# Minibinder substitutions against a Bacteroidales thioesterase-like domain

The target was a fluoroacetyl-CoA-specific thioesterase-like domain-containing protein from Bacteroidales.

Target sequence: MLIFMKTFTQTIHVDSSMTASKLGSGSLNVFATPAMVAWMENTAILSIENLEEGQTTVGIEINVKHLKASKVSEEITFTSTLIRQEKRIYEFEITAHDSKSNLIGSATHKRATVEIERFMRKLDK

Starting binder: SLERDIRRIVRVVGRILRNALRFRSVLRVAFDFEIGPFRVTFRYRRRDIDDPSVPPDIPVKIGAPGEFRRLAREALRLVEREIRRLLAQ

Backbone model:
Amino acid sequence: MLIFMKTFTQTIHVDSSMTASKLGSGSLNVFATPAMVAWMENTAILSIENLEEGQTTVGIEINVKHLKASKVSEEITFTSTLIRQEKRIYEFEITAHDSKSNLIGSATHKRATVEIERFMRKLDK
Amino acid sequence: SLERDIRRIVRVVGRILRNALRFRSVLRVAFDFEIGPFRVTFRYRRRDIDDPSVPPDIPVKIGAPGEFRRLAREALRLVEREIRRLLAQ
Repeated sequence: MLIFMKTFTQTIHVDSSMTASKLGSGSLNVFATPAMVAWMENTAILSIENLEEGQTTVGIEINVKHLKASKVSEEITFTSTLIRQEKRIYEFEITAHDSKSNLIGSATHKRATVEIERFMRKLDK
Repeated sequence: SLERDIRRIVRVVGRILRNALRFRSVLRVAFDFEIGPFRVTFRYRRRDIDDPSVPPDIPVKIGAPGEFRRLAREALRLVEREIRRLLAQ
């Protein structure tokens, strides 16, 4: 009898493509907030276990706090926890910690399951 | 059903590993599945992802019935097959 995955954790290495100065979200050579957000979403997506062929999820909301700056080369550990799933809506809590276990960011996030073909067709209208 | 649950596990693990093959910045992944009274933990380091000949660390808690251990090993074999398939492309 299977009880679903509730958490997914991954650790990334911050490189120069992920900095605020590179992305234009600030002037400093530090881990950019939008890069952190992208990794938070990526981490949440990977925890989803029940998608069918032809389905994906799209982000509909993310509320993020970026609590501590991180340098290039730092390792950041992201953890996503599924806190609620109702029909096609998934809700997550996401944390990011550095290698010293400092909380560097947190978020709440919602994603919706969509049928890929139908979703893309609607964009043409 | 256990069969449906195994297929779901394989799909999820396959997606996680494909993501790490796509994004070289991913150094490690870890996730748990709960199977009955037992939790199965998957941990992959960069080396484990890049070299499919190295078995991943998949600890199963003490007291797991033999049936559950067998199912967890079967899921692992299917995941390893998927990794080999992706690497052959």

All structures and outcomes here were predicted rather than measured, and real binding may differ.

## Round 1: I9V and E34L

With I9V and E34L, the variant was predicted to bind less well than the starting design. V9, in the binder's first helix, reached target I3, while L34, in its first strand, packed against target F4 and paired with its backbone. However, binder N19 lost its hold on target N42 and L46, which may have outweighed those gains. Neither substitution was carried forward.

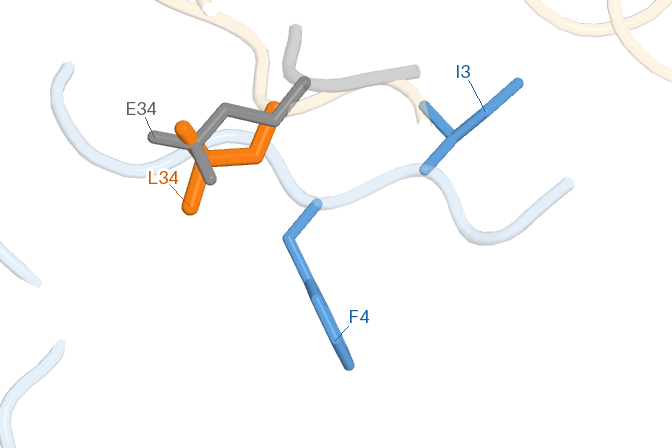
E34L beside target I3 and F4, with the old side chain in gray, the new one in orange and target residues in blue. Here and below, any dashes link polar atoms that lie close in one sampled model; only those that persist from model to model count as bonds in the text.

## Round 2: D32T

The D32T variant kept about the same predicted affinity. D32, in the binder's first strand, had only grazed the target, whereas T32 formed backbone hydrogen bonds with target K6 and T7. Threonine suits strands, but binder S25 also lost its hydrogen bond to target D15. The starting design remained the current lead.

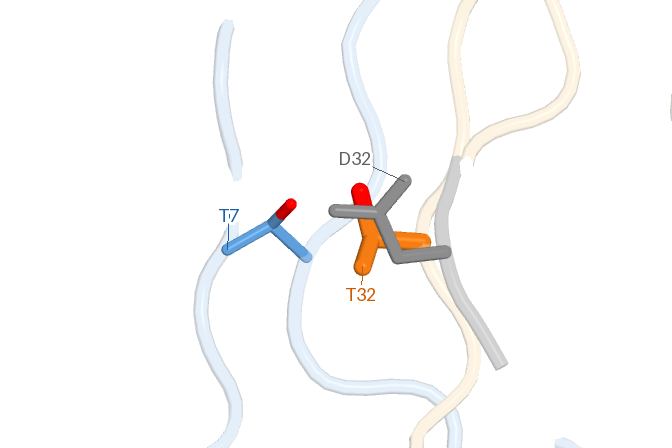
D32T with target T7.

## Round 3: I16F

Against the current lead, I16F came out equivalent in predicted binding. I16, in the binder's first helix, had rested on target F8 and L46, and the larger ring also reached target Q10, T43 and S47. Binder V29 lost contact with target F8, among other losses, so the ring may simply have redistributed the packing. I16 stayed.

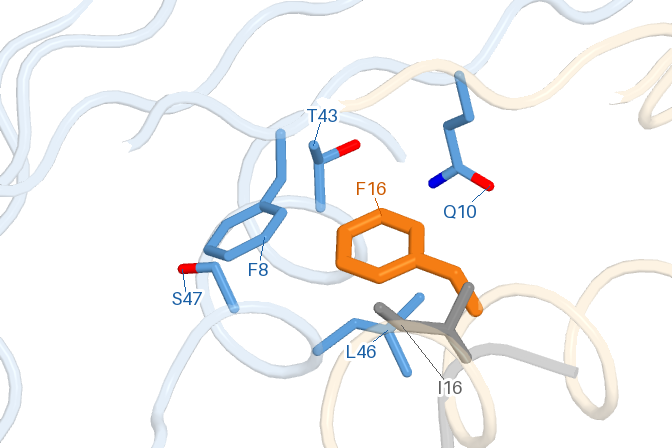
I16F among target F8, Q10, T43, L46 and S47.

## Round 4: I9L and V12Y

Under I9L and V12Y, predicted binding was far better. Both lay in the binder's first helix, where position 9 made no lasting target contact before or after. V12 had touched target M5 and E49, while Y12 packed against target I48 and E49 and hydrogen-bonded to the backbone of target L46. Binder R4 and R11 also engaged the target loop around E52.

The tyrosine, offering both a ring and a hydroxyl, looked the likelier cause, although this round could not separate the substitutions. The pair became the current lead.

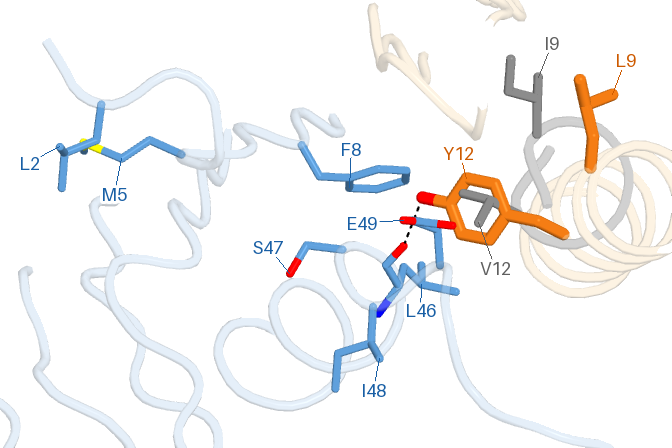
V12Y and I9L, with target residues including M5, L46, I48 and E49.

## Round 5: F68N

With F68N, modelled binding held steady. Neither side chain at this binder loop position made sustained contact with the target, which probably explained the tolerance. F68 was kept.

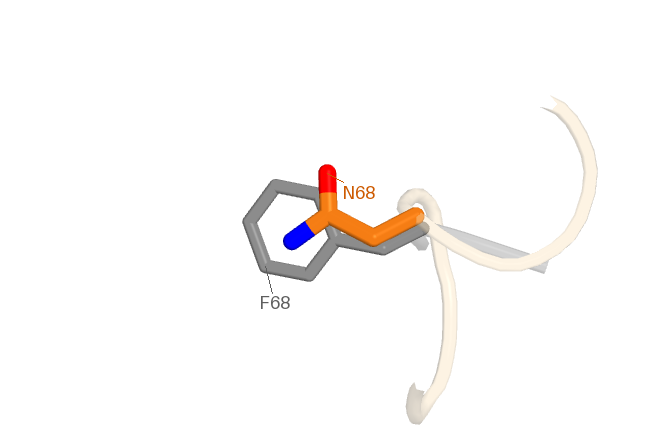
F68N, with no target residue close enough to be drawn.

## Round 6: F33K

The prediction for F33K suggested unchanged binding. F33, in the binder's first strand, had lain against target K6, T7, F8, S47 and E49. Lysine instead hydrogen-bonded to the target S47 backbone and formed a salt bridge with target E49, while binder R8 lost its own bridge to that glutamate. One charge pair seemed to replace another, and the current lead stood.

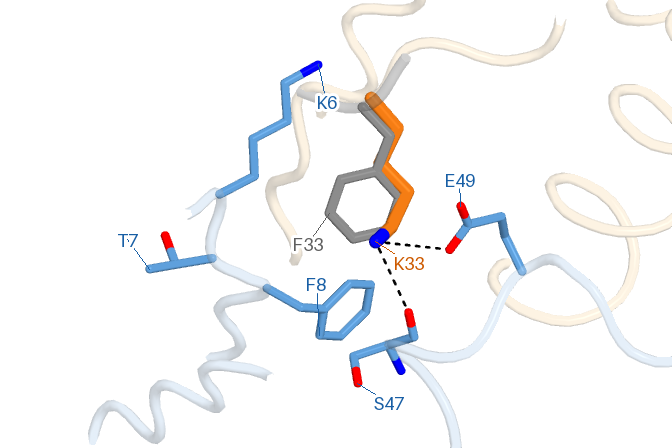
F33K with target K6, T7, F8, S47 and E49.

## Round 7: R8F

Had R8F gone ahead, the current lead would have been the better predicted binder. R8, in the binder's first helix, had formed a salt bridge with target E49 and touched target N50. Phenylalanine stayed against both but could not pair with the charge, and binder Y12 lost contact with target I48. This acidic loop appeared to prefer arginine, which was retained.

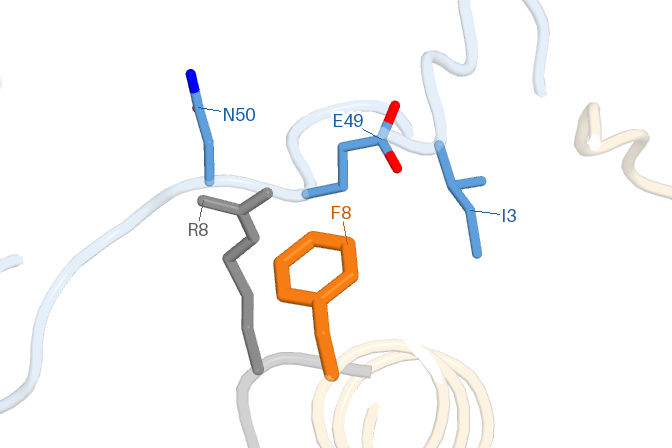
Binder R8F near target I3, E49 and N50.

## Round 8: R28A

The R28A variant lost predicted affinity. Alanine preserved the backbone pairing between the binder's first strand and target T11, but gave up arginine's packing on T11 and its salt bridge with target E75. The long, charged side chain therefore seemed to add something beyond the pairing, and R28 stayed.

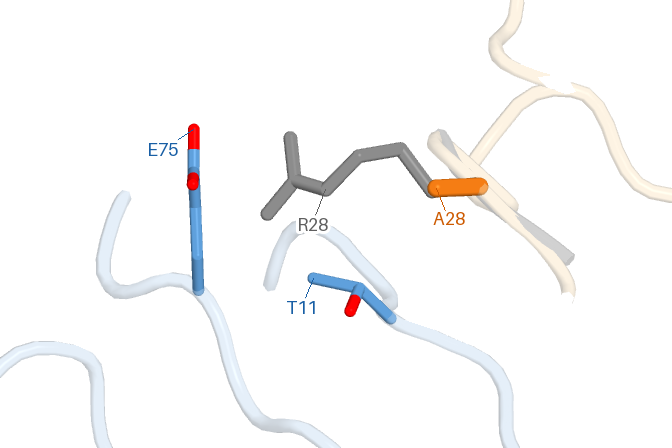
R28A with target T11 and E75.

## Round 9: V29Y and E34Y

Against the current lead, V29Y with E34Y came out far worse in predicted binding. In the binder's first strand, Y29 kept valine's contact with target F8 and added target Q10. E34 had only brushed the target, whereas Y34 paired with the backbone of target I3 and packed against target M5.

Meanwhile, binder R4, R8 and R11 lost contacts along the target loop from N50 to E52. As in round 1, a bulky residue at 34 engaged the target's N-terminus at an apparent cost elsewhere, but it was never tested alone. Both substitutions were dropped.

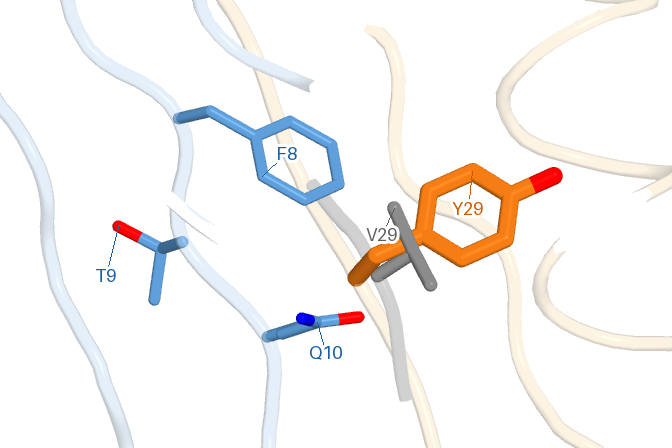
V29Y beside target F8, T9 and Q10.

## Round 10: F31T

Under F31T, predicted binding was better. F31, in the binder's first strand, had simply packed against target F8. Threonine kept that contact and added hydrogen bonds to target K6 and the backbone of target T7. Binder Y12 now also packed against and hydrogen-bonded to target K6, although binder R8 lost its bridge to target E49. A polar side chain seemed to suit this spot, where hydrogen-bond partners bordered the target's aromatic ring. The variant became the current lead.

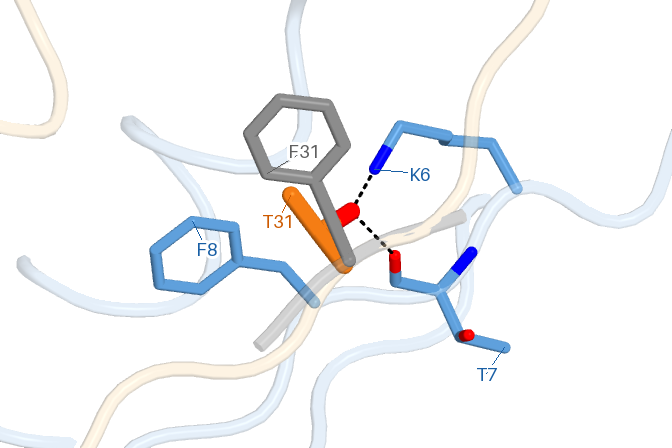
F31T with target K6, T7 and F8.

## Round 11: R4E and T31R

With R4E and T31R, computed binding stayed level. Position 4, in the binder's first helix, had no stable target contact with either charge. Like threonine, R31 touched target F8 and hydrogen-bonded to the target T7 backbone, and it also bonded to the target S47 backbone and bridged to target E49. Binder positions 12, 31 and 33 all lost contact with target K6, perhaps cancelling the gain. The current lead was unchanged.

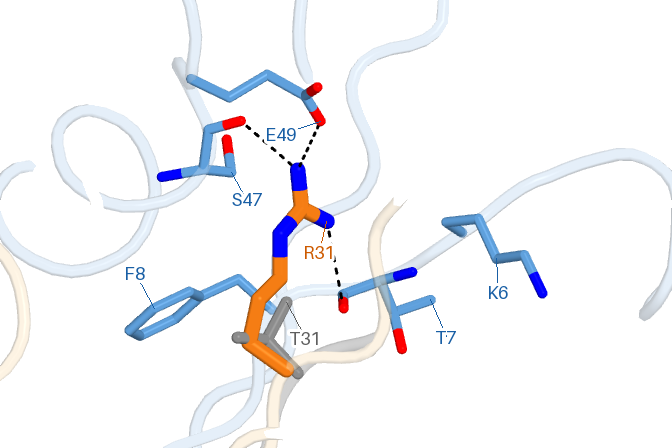
T31R among target K6, T7, F8, S47 and E49.

## Round 12: Y12V

The prediction for Y12V suggested poorer binding. Back at this binder helix position, valine touched only target E49, losing tyrosine's packing on target K6 and I48 and its hydrogen bonds to K6 and the L46 backbone. Binder T31 and F33 also let go of target K6. This isolated reversal supported Y12 as a source of the gain in round 4, and tyrosine stayed.

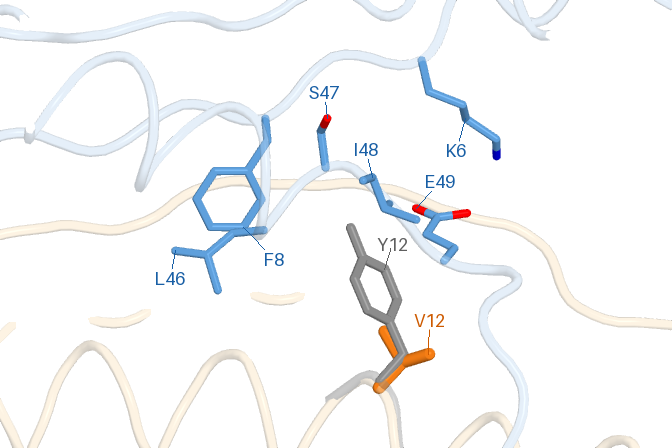
Y12V with target residues including K6, L46, I48 and E49.

## Round 13: F23E and A30L

Had F23E and A30L been adopted, predicted binding would have fallen far below the current lead's. F23, in a binder loop, had packed against target W39, and A30, in the first strand, had paired with the backbone of target T9. The variant could not be placed reliably on the target, so its contacts offered no explanation and neither substitution could be singled out. Both were discarded.

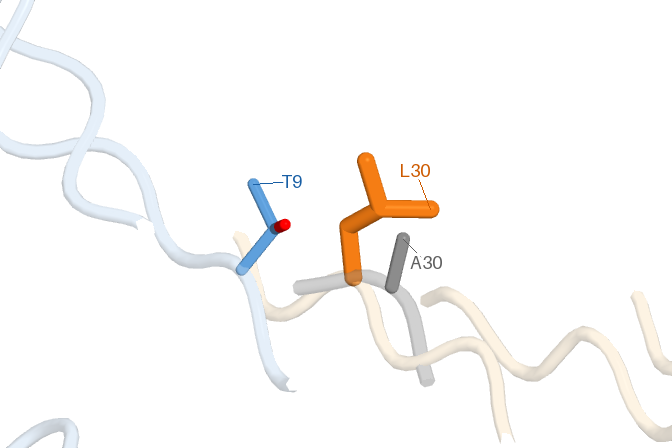
A30L beside target T9.

## Round 14: Y12H and F23E

The variant with Y12H and F23E lost a great deal of predicted affinity. Binder H12 kept the hydrogen bond to the target L46 backbone and the contact with target E49, but no longer reached target K6 or I48. Binder E23 still lay against target W39, though a carboxylate is generally a poorer partner for tryptophan than an aromatic ring. Either change could have contributed, and neither was kept.

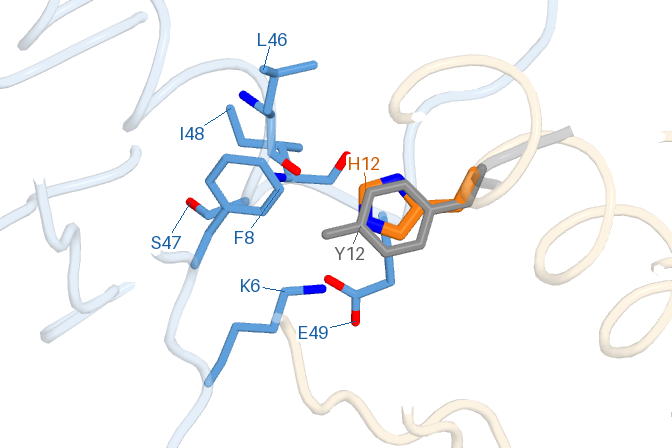
Y12H with target residues including K6, L46, I48 and E49.

## Round 15: R4F and S25I

Against the current lead, R4F with S25I came out far worse in predicted binding. Binder R4 had lacked a steady target contact, while S25, in a binder loop, had hydrogen-bonded to target D15 and the backbone of target H13. Isoleucine has no hydroxyl for such bonds, making it the likelier culprit, but without a dependable modelled complex this remained a guess. The current lead stood.

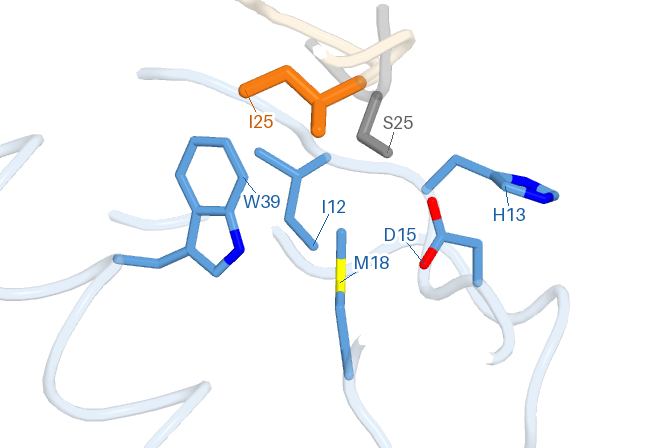
S25I near target I12, H13, D15, M18 and W39, with the variant laid onto the earlier design's pose.

## Round 16: L27Q and I49V

Under L27Q and I49V, predicted binding was essentially unaffected. In the binder's first strand, Q27 kept leucine's backbone pairing with target T11 and its packing on target H13, but lost target E75. Shortening binder loop residue I49 removed its contact with target H13. The lost contacts appeared dispensable, but the pair brought no gain and was not kept.

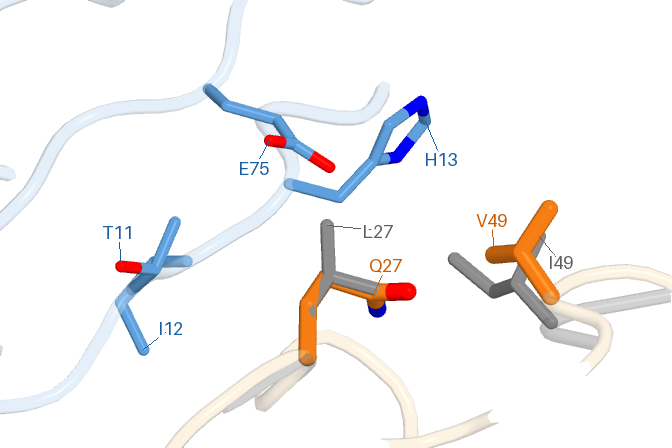
L27Q and I49V with target T11, I12, H13 and E75.

## Round 17: Y12Q

With Y12Q, modelled binding weakened. Like histidine, binder Q12 retained the hydrogen bond to the target L46 backbone and the contact with target E49, but missed target K6 and I48. Binder T31 and F33 lost target K6 as well. That backbone bond alone seemed unable to replace tyrosine's reach and ring, so Y12 stayed.

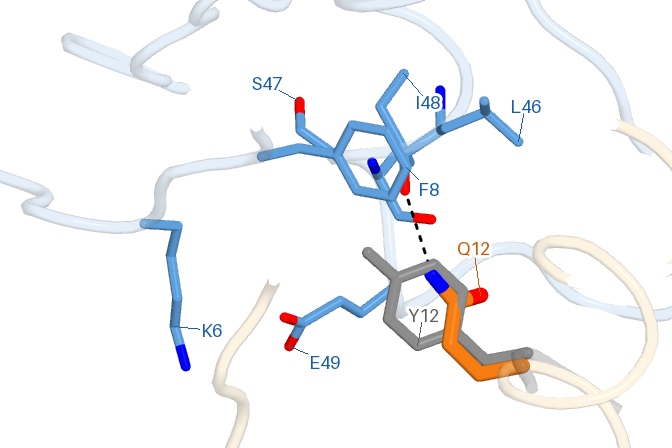
Y12Q with target residues including K6, L46, I48 and E49.

## The final design and what the target favored

The best design came from round 10 and carried I9L, V12Y and F31T. It had a confidently modelled interface and was predicted to bind far better than the starting design.

Final binder: SLERDIRRLVRYVGRILRNALRFRSVLRVATDFEIGPFRVTFRYRRRDIDDPSVPPDIPVKIGAPGEFRRLAREALRLVEREIRRLLAQ

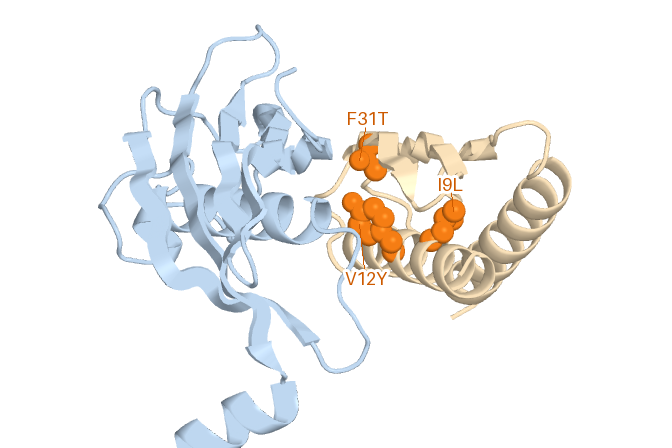
The whole final complex, with the target in pale blue, the binder in pale orange and side chains that differ from the start as orange spheres.

The predictions favored a binder strand paired with the backbone of target T9 and T11, with arginine at binder position 28 reaching target E75. On the binder's helix, they favored tyrosine at 12, spanning target K6 and the stretch from L46 to E49, and arginine at 8, facing the acidic loop. At binder position 31, threonine was preferred to phenylalanine, apparently because it could hydrogen-bond while still touching target F8.

The modelled interface also rested on binder I16 and V29 against target F8, N19 bonding to target N42, F23 and V26 against target W39, and S25 bonding to target H13 and D15. The individual worth of these contacts was not established.

The predictions argued against smaller residues at binder position 12 and against removing the arginines at 8 or 28. On the weaker evidence of paired substitutions, they also discouraged glutamate at 23, isoleucine at 25 and bulky hydrophobic or aromatic residues at 34.